The binder, an antibody Fv, covers a surface of a DUF3992 domain-containing protein from Bacillales where strands rich in threonine, alanine and isoleucine meet acidic loops. None of these binders has been made or assayed: all structures and binding outcomes are predictions.

Target sequence: MAKLGSCCGSKTSVHDSVCQDVTLTDETPVIVWENSTPFSINGTILVENASSSTADVTLTVTSNPATPAIAAIAPGNSVSVTANNISDIQLAGEAAEVANVKISYSLNYNF

Starting Fv: VH: EVQLVQSGAEVKKPGSSVKVSCKASGYTFRDYGISWVRQAPGQGLEWMGEIYLKTDATYYAQKFQGRVTITADESTSTAYMELSSLRSEDTAVYYCARNFGQGNKGTAYWGQGTLVTVSS VL: NFMLTQPHSVSESPGKTVTISCTRSSGKIVRYYVQWYQQRPGSAPTTVIYRYNFRPSGVPDRFSGSIDSSSNSASLTISGLKTEDEADYYCQSKDYSTKVRVFGGGTKLTVL

Predicted structure:
């Protein structure tokens, strides 16, 4: 349903929350989310690397025009990243290793 | 503590083959890939190929496909690179390097290099 | 196939900051991790940065890596420049579909 209470000329925000399980088996980056819209998208990303994993996971959050936020997350650990103007969210593991990852993100769309 | 020790310098004639060894120590050998990189005199680094024992995989740069063979012996923790049909432009220092991990696995290590000179 | 293009040389004074660029010819730089190697004359290369901006143990924190999506480039930044930093620097990246690694042409850093 359209959001009520916003009037003429104001920017409108839409909140979207996603949680997914990802299994990573090598160093190839997997794109978890990509902005294909013309809108500015801000948000917070949480990555949980399961204690059962045998590899660190690398989270890469690209933002325009900022330098990407990059984090390495060891098995059993979690990291959260807040970024503005997000272009995409990527995860990568290690060659010949397994990382079982839960990634959660809360995104705000500004029109 | 991690070391990659390569075999000694070699002088070869055109048309022959060379096999360079790279003995690894200080880590679990099969857990990391080994790359081979060469550097001709006064030139930059050139990747030749790599081997991953854990996935039983070997990859080669297209330039060397058909002339290079990369192997490894887990029981001796030694990787090998053999280059055949040698030419004078194959004169270079040949390096082995352990491929990267990150976090507490995280540092690439390079061998000391092996000079291979190809001359008639 | 892709290429990594670096300037042939850069120079800067001790104590200053230098940035060495590495531009990828095809494919988005944000999809392909970049490593940086230092090679002093007569020595084997050493790794100063891996996966864009991680520093191996023993590498001073004055070495840092970054990427810029708009120019499709990675950069190595060395702050507090010391004469011992005079070396050749190479970027490297991997094509994950073919598993081929490519080095940049190298940059000679002179500390004046």
């Amino acid at each position: 349903m359209a959001k009520l209470g916003s009037c003429c000329g104001s920017k409108t925000s839409v909140h979207d929350s996603v949680c997914q399980d990802v299994t990573l088996t090598d160093e190839t980056p997997v794109i978890v989310w990509e902005n294909s819209t013309p809108f500015s998208i801000n948000g917070t990303i949480l990555v949980e690397n399961a204690s059962s994993s045998t590899a660190d996971v690398t989270l890469t959050v690209t933002s325009n025009p900022a330098t990407p936020a990059i984090a390495a997350i060891a098995p059993g650990n979690s990291v959260s990243v807040t970024a503005n103007n997000i272009s995409d969210i990527q995860l990568a593991g290690e060659a010949a290793e397994v990382a079982n990852v839960k990634i959660s993100y809360s995104l705000n769309y500004n029109f | 503590e991690v070391q990659l020790v390569q075999s000694g310098a070699e002088v070869k004639k055109p048309g022959s083959s060379v096999k360079v060894s790279c003995k690894a120590s200080g880590y679990t050998f099969r857990d990391y890939g080994i790359s081979w990189v060469r550097q001709a005199p006064g030139q930059g680094l050139e990747w030749m190929g790599e081997i991953y024992l854990k996935t039983d995989a070997t990859y080669y740069a297209q330039k060397f496909q058909g002339r290079v063979t990369i192997t490894a012996d887990e029981s001796t923790s030694t990787a090998y690179m053999e280059l055949s049909s040698l030419r004078s432009e194959d004169t270079a220092v040949y390096y082995c390097a352990r491929n990267f991990g990150q976090g507490n696995k995280g540092t690439a290590y390079w061998g000391q290099g092996t000079l291979v000179t190809v001359s008639s | 196939n892709f290429m990594l293009t670096q300037p042939h040389s850069v120079s800067e004074s001790p104590g200053k900051t230098v940035t060495i660029s590495c531009t990828r010819s095809s494919g988005k730089i944000v999809r392909y991790y970049v490593q940086w190697y230092q090679q002093r004359p007569g020595s084997a290369p050493t790794t100063v940065i891996y996966r864009y901006n991680f520093r191996p143990s023993g590498v001073p924190d004055r070495f840092s890596g970054s990427i810029d999506s708009s120019s499709n480039s990675a950069s190595l930044t060395i702050s507090g420049l010391k004469t011992e930093d005079e070396a050749d620097y190479y970027c490297q990246s991997k094509d994950y579909s073919t598993k081929v690694r490519v080095f940049g042409g190298g940059t000679k850093l002179t500390v004046l």

Residues are numbered sequentially along each chain, not by an antibody scheme. Each design is built on, and compared with, the template: the best design so far, initially the starting Fv.

## Design 1

Light-chain Arg51 changes to Asn and Phe54 to Ser. Arg51 hydrogen-bonds to target Thr58 and the Gly93 backbone and forms a salt bridge with Glu94, while Phe54 lies against target Ile70, Ala71 and Ala72. This pair greatly worsens predicted binding. No reliable pose emerges, so the cause is uncertain, although losing polar and hydrophobic contacts together is a plausible one.

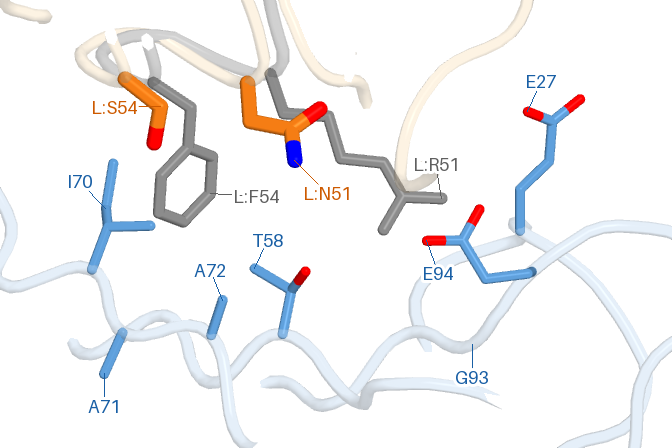
Light-chain Arg51 to Asn and Phe54 to Ser, overlaid on the template's pose near target Ile70 and Glu94, with old side chains gray, new ones orange and target residues blue. Only one of the repeated predictions is pictured each time, with dashes for its possible hydrogen bonds; the discussion ignores those that don't recur across predictions.

## Design 2

Light-chain Arg51 to Asn now accompanies light-chain Lys94 to Val. The original residues form salt bridges with target Glu94 and Glu27, respectively. In silico, affinity is on par with the template, which is retained. Asn51 only grazes the target, and Val94 makes no stable contact. New contacts from heavy-chain Gln102, Asn104 and Lys105 to target Glu27, Asp56 and Glu94 may compensate.

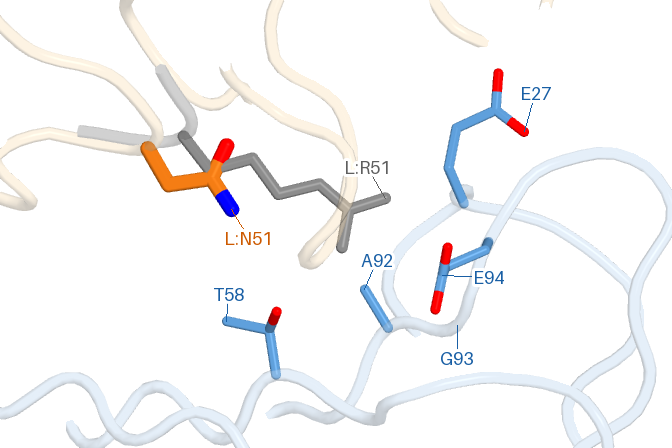
Light-chain Arg51 to Asn near target Thr58, Gly93 and Glu94.

## Design 3

Light-chain Arg51 and Tyr96 both change to Trp. Arg51 engages target Thr58, Gly93 and Glu94, and Tyr96 rests on target Glu27, Thr28 and Pro29. With both swapped in, the binder ends up far weaker in the prediction. It cannot be placed confidently; the bulky indoles may fit poorly at either site.

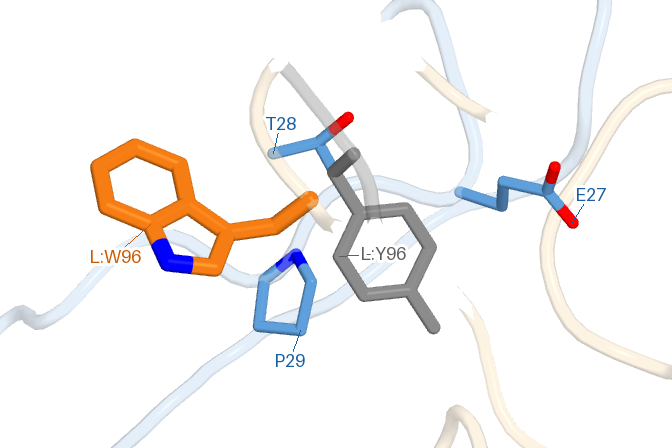
Light-chain Tyr96 to Trp, overlaid on the template's pose beside target Glu27, Thr28 and Pro29.

## Design 4

Heavy-chain Phe100 changes to Ile, Gly101 to Lys and Asn104 to Lys. The first two only brush target Glu94, and Asn104 has no stable partner. Introducing these substitutions greatly increases predicted affinity, and this design becomes the template.

Lys101 lies against target Glu94 and Glu97, taking over the Glu97 salt bridge from heavy-chain Lys54, which now hydrogen-bonds to the target Ala96 backbone. Ile100 and Lys104 remain peripheral. Added positive charge probably suits this acidic loop, although no substitution is examined alone.

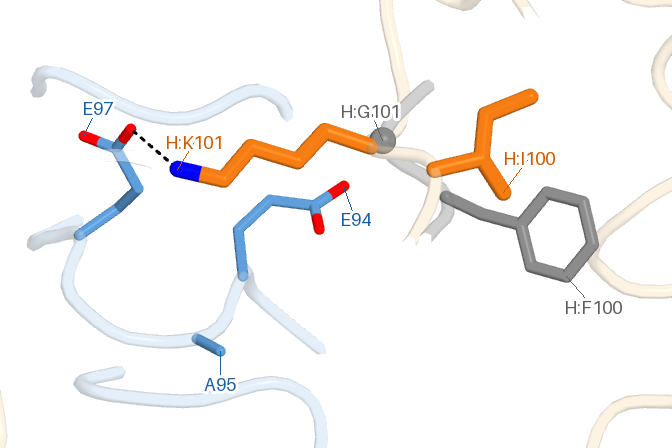
Heavy-chain Gly101 to Lys and Phe100 to Ile near target Glu94, Ala95 and Glu97.

## Design 5

Light-chain Phe54 changes to Leu, Tyr96 to Ser and Arg101 to Tyr. Phe54 covers target Thr58 and Ile70 through Ala72, Tyr96 covers Glu27 through Pro29, and Arg101 pairs with Glu27. The variant is expected to be much less able to bind. Its pose is unresolved, but removing two aromatic surfaces and a salt bridge probably strips away too much support.

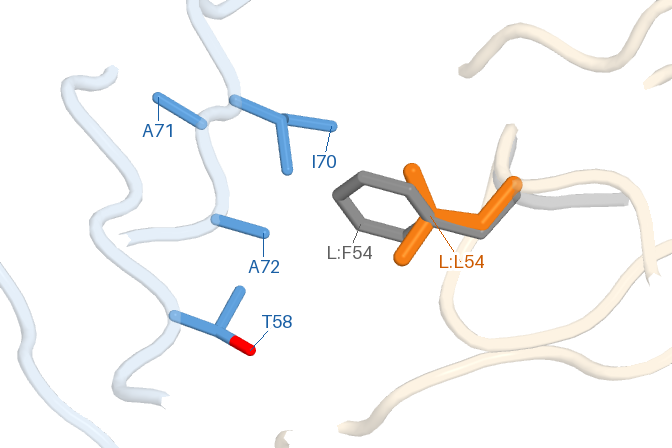
Light-chain Phe54 to Leu, overlaid on the template's pose near target Thr58, Ile70 and Ala72.

## Design 6

Heavy-chain Ile100, at the fringe of target Glu94, changes to Arg. Light-chain Tyr33, seated against target Pro29, Thr58 and Ala92, changes to Lys. The combination sharply worsens modelled binding. The pose shifts, Arg100 finds no stable partner, and Lys33 only skims target Thr60 and Gln90. A flexible, charged side chain is probably a poor replacement for a ring on this uncharged patch.

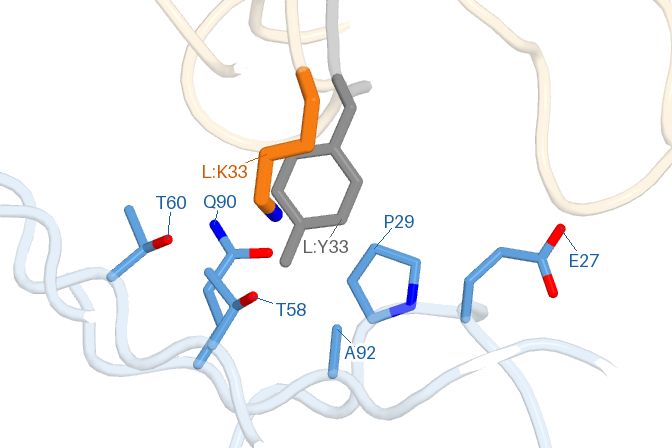
Light-chain Tyr33 to Lys near target Pro29, Thr58 and Ala92.

## Design 7

Light-chain Arg51, the partner of target Thr58, Gly93 and Glu94, changes to Leu, and light-chain Tyr52, which leans on target Ile70, to Lys. Computed affinity falls far below the template's. No dependable pose is available, but leucine cannot reproduce arginine's polar bonds, and lysine may suit the hydrophobic Ile70 poorly.

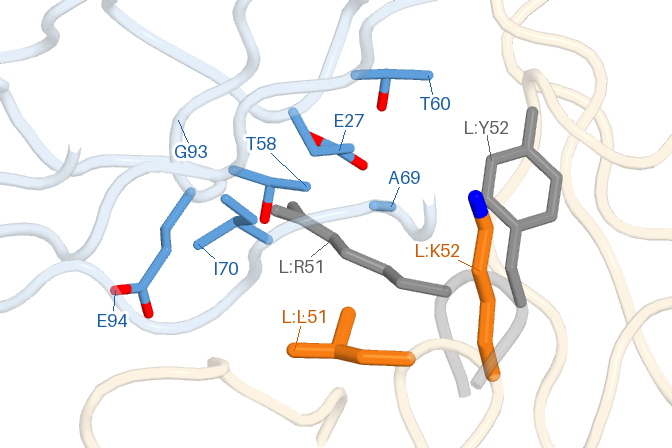
Light-chain Arg51 to Leu and Tyr52 to Lys near target Thr58, Ile70 and Glu94.

## Design 8

Heavy-chain Gly103, which grazes target Asp56, changes to Ser, and light-chain Arg31 to Leu. Arg31 lies on target Ile31 and forms salt bridges with Glu34 and Asp88. The exchange leaves a much weaker predicted binder. Leu31 keeps the Ile31 contact, the pose shifts, and Ser103 hydrogen-bonds to target Glu94. Losing the Arg31 salt bridges appears to outweigh the new contacts.

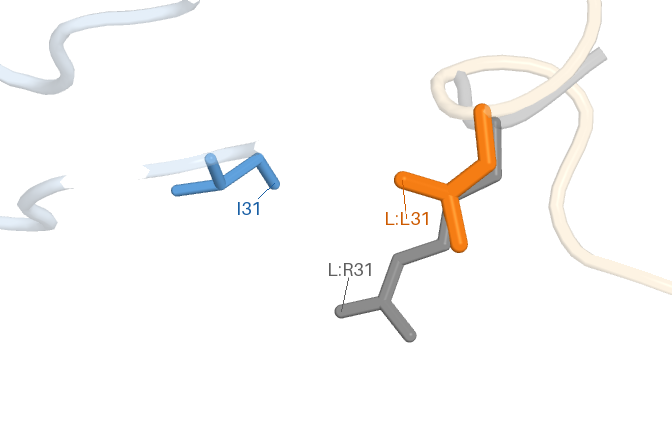
Light-chain Arg31 to Leu beside target Ile31, with the template overlaid on the variant's pose.

## Design 9

Light-chain Val30 changes to Asn and Tyr33 to Phe. Val30 touches target Thr62 and hydrogen-bonds through its backbone to Gln90; Tyr33 sits against target Pro29, Thr58 and Ala92. Introducing the pair increases predicted affinity, and both substitutions enter the template.

Asn30 keeps valine's contacts and adds hydrogen bonds to target Thr62 and Asp88, while Phe33 preserves the ring's packing. The gain could reflect the new bonds, the removal of a hydroxyl from a largely nonpolar site, or both.

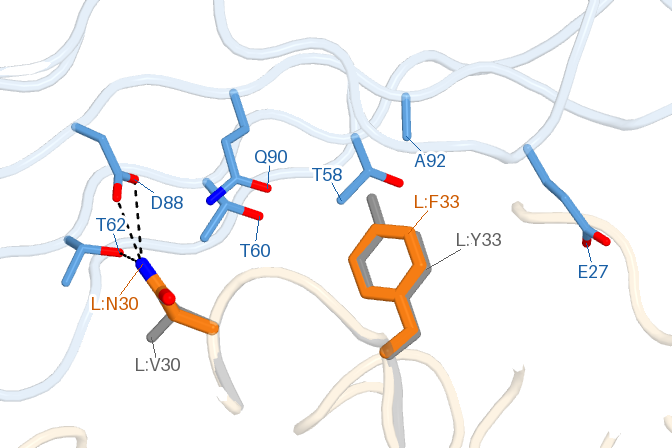
Light-chain Val30 to Asn and Tyr33 to Phe near target Thr58, Thr62, Asp88 and Ala92.

## Design 10

Light-chain Arg51, bonded to target Thr58, Gly93 and Glu94, changes to Ser, and light-chain Phe54, lying over target Ile70 through Ala72, to Tyr. The variant is predicted to be far less able to bind. Both new residues make only glancing contact, and heavy-chain Lys101 no longer rests on target Glu94. Serine is probably too short to replace arginine, and the added hydroxyl may unsettle the ring.

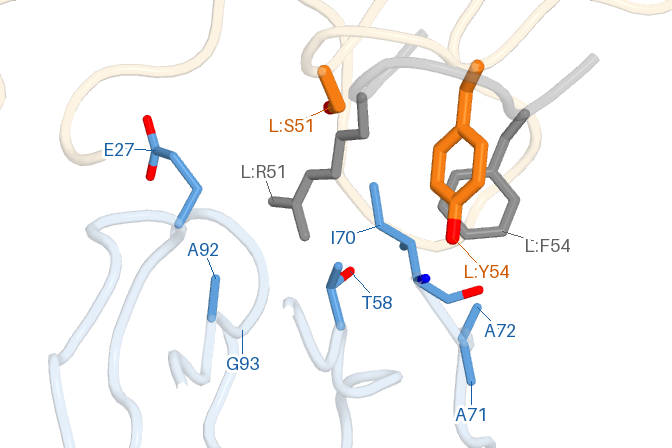
Light-chain Arg51 to Ser and Phe54 to Tyr near target Thr58, Ile70 and Ala72.

## Design 11

Light-chain Arg31, which engages target Ile31, Glu34 and Asp88, changes to Asn, and light-chain Tyr52, on target Ile70, to His. Together they greatly worsen computed binding. Asn31 retains only marginal contacts, and His52 has no stable partner. As in design 8, lost salt bridges are a likely contributor, here compounded by lost packing.

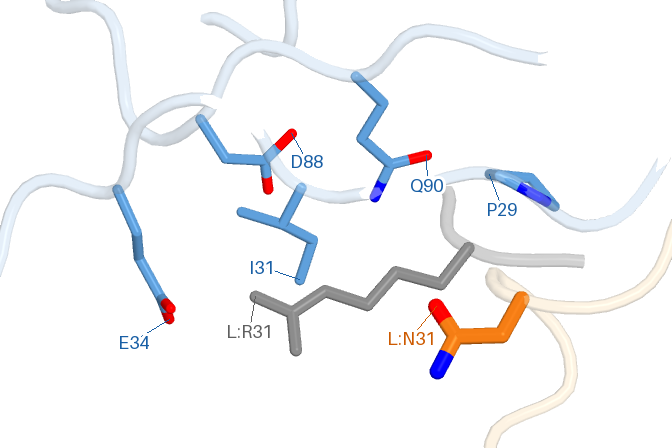
Light-chain Arg31 to Asn near target Ile31, Glu34 and Asp88.

## Design 12

Heavy-chain Thr55 and light-chain Asn53, which touch target Ala96 and Ile70 respectively, both change to Ile. In silico, affinity improves over the template, and both substitutions are carried forward. The partners are unchanged, so the contacts alone do not explain the gain. Nonpolar side chains plausibly match these nonpolar neighbours better.

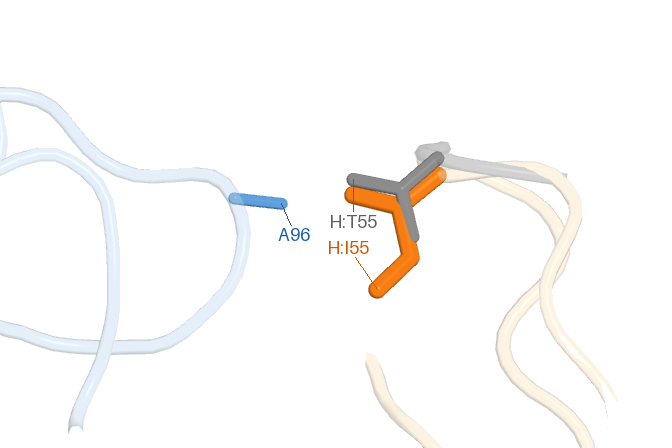
Heavy-chain Thr55 to Ile beside target Ala96.

## Design 13

Light-chain Asn30 changes to Tyr, Arg51 to Leu and Lys99 to Thr. The Asn30 side chain bonds to target Thr62 and Asp88, Arg51 holds Thr58, Gly93 and Glu94, and Lys99 only brushes Asp26 and Thr28. With these swapped in, modelled binding ends up far weaker. Tyr30 rests on Asp88 without the side-chain hydrogen bonds, Leu51 scarcely reaches the target, and Thr99 has no stable contact. The combined loss of polar bonds is the likely cause.

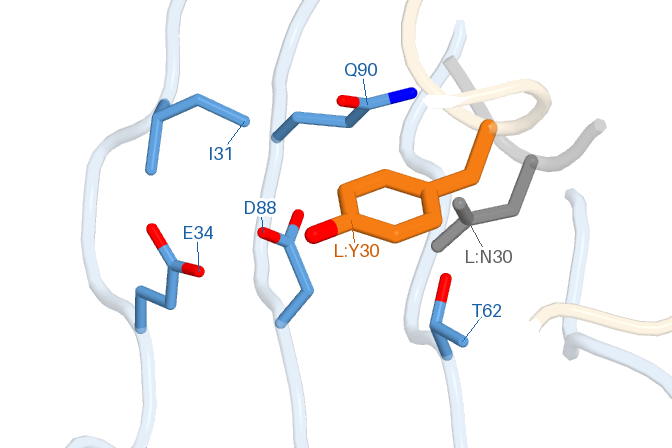
Light-chain Asn30 to Tyr near target Thr62, Asp88 and Gln90.

## Design 14

Heavy-chain Lys105, which has no stable target contact, changes to Arg, and light-chain Asn30, bonded to target Thr62 and Asp88, returns to Val. Introducing both leaves predicted affinity essentially unchanged, and the template stands. Arg105 remains unengaged, while Val30 keeps the Thr62 packing and the backbone bond to target Gln90. The asparagine's side-chain bonds may therefore contribute little.

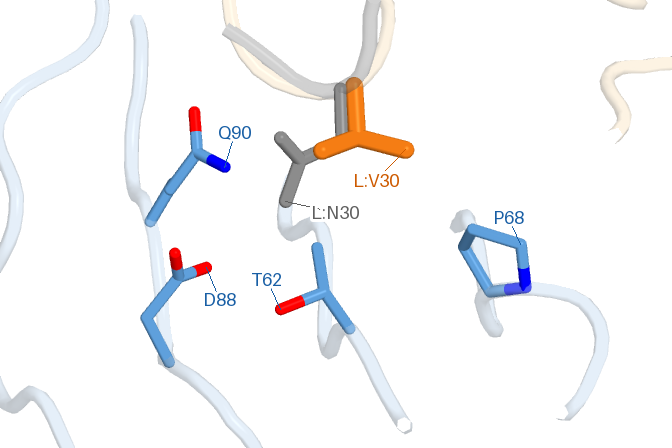
Light-chain Asn30 to Val near target Thr62, Asp88 and Gln90.

## Design 15

Light-chain Asn30 to Val now accompanies heavy-chain Lys104 to Pro. In the template, Asn30 bonds to target Thr62 and Asp88, while Lys104 reaches the target Thr54 backbone and pairs with Glu97. The variant is expected to bind about as well as the template, which is kept. Val30 behaves as before and Pro104 has no stable contact, but heavy-chain Lys54 regains its Glu97 salt bridge, possibly compensating.

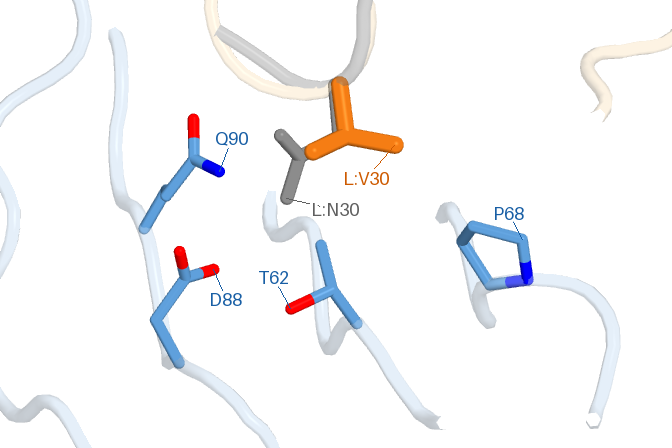
Light-chain Asn30 to Val with target Thr62, Pro68, Asp88 and Gln90.

## The best design and the target's preferences

Design 12 is the best overall, with predicted binding far stronger than the starting Fv's and a confidently modelled interface. It carries heavy-chain Thr55 to Ile, Phe100 to Ile, Gly101 to Lys and Asn104 to Lys, with light-chain Val30 to Asn, Tyr33 to Phe and Asn53 to Ile.

Final Fv: VH: EVQLVQSGAEVKKPGSSVKVSCKASGYTFRDYGISWVRQAPGQGLEWMGEIYLKIDATYYAQKFQGRVTITADESTSTAYMELSSLRSEDTAVYYCARNIKQGKKGTAYWGQGTLVTVSS VL: NFMLTQPHSVSESPGKTVTISCTRSSGKINRYFVQWYQQRPGSAPTTVIYRYIFRPSGVPDRFSGSIDSSSNSASLTISGLKTEDEADYYCQSKDYSTKVRVFGGGTKLTVL

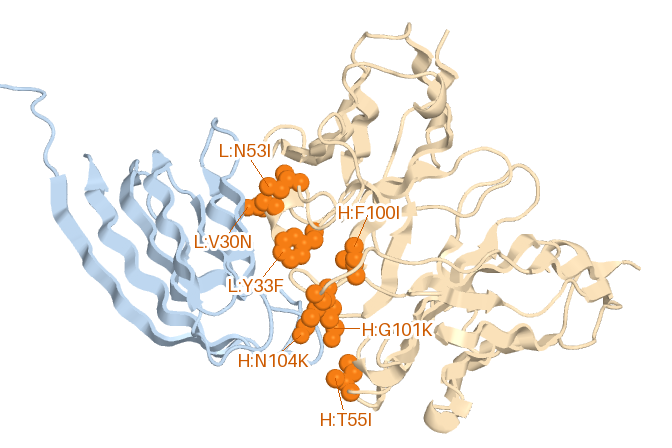
The final complex, with the target pale blue, the binder pale orange and side chains that differ from the start as orange spheres.

The predictions favor long, positively charged side chains opposite the target's acids: light-chain Arg31 at Glu34 and Asp88, light-chain Arg51 at Glu94, and heavy-chain Lys101 at Glu97. On uncharged surfaces they favor aromatic or nonpolar packing: light-chain Phe33 on target Pro29, Thr58 and Ala92; light-chain Tyr52, Ile53 and Phe54 around target Ile70; and heavy-chain Ile55 on target Ala96. Light-chain Tyr96 supplies a ring against the target's Glu27 loop. Light-chain position 30 appears to accept Asn or Val, and heavy-chain positions 104 and 105 tolerate the alternatives tried.

Because substitutions come in groups, each assignment is an inference. Light-chain Arg51, for example, is replaced without net cost once, alongside light-chain Lys94 to Val, although every other design lacking it fares far worse. Overall, the predictions disfavor neutralizing light-chain Arg31, exchanging the contacting rings for small or charged side chains, and disturbing a salt bridge and an aromatic contact together.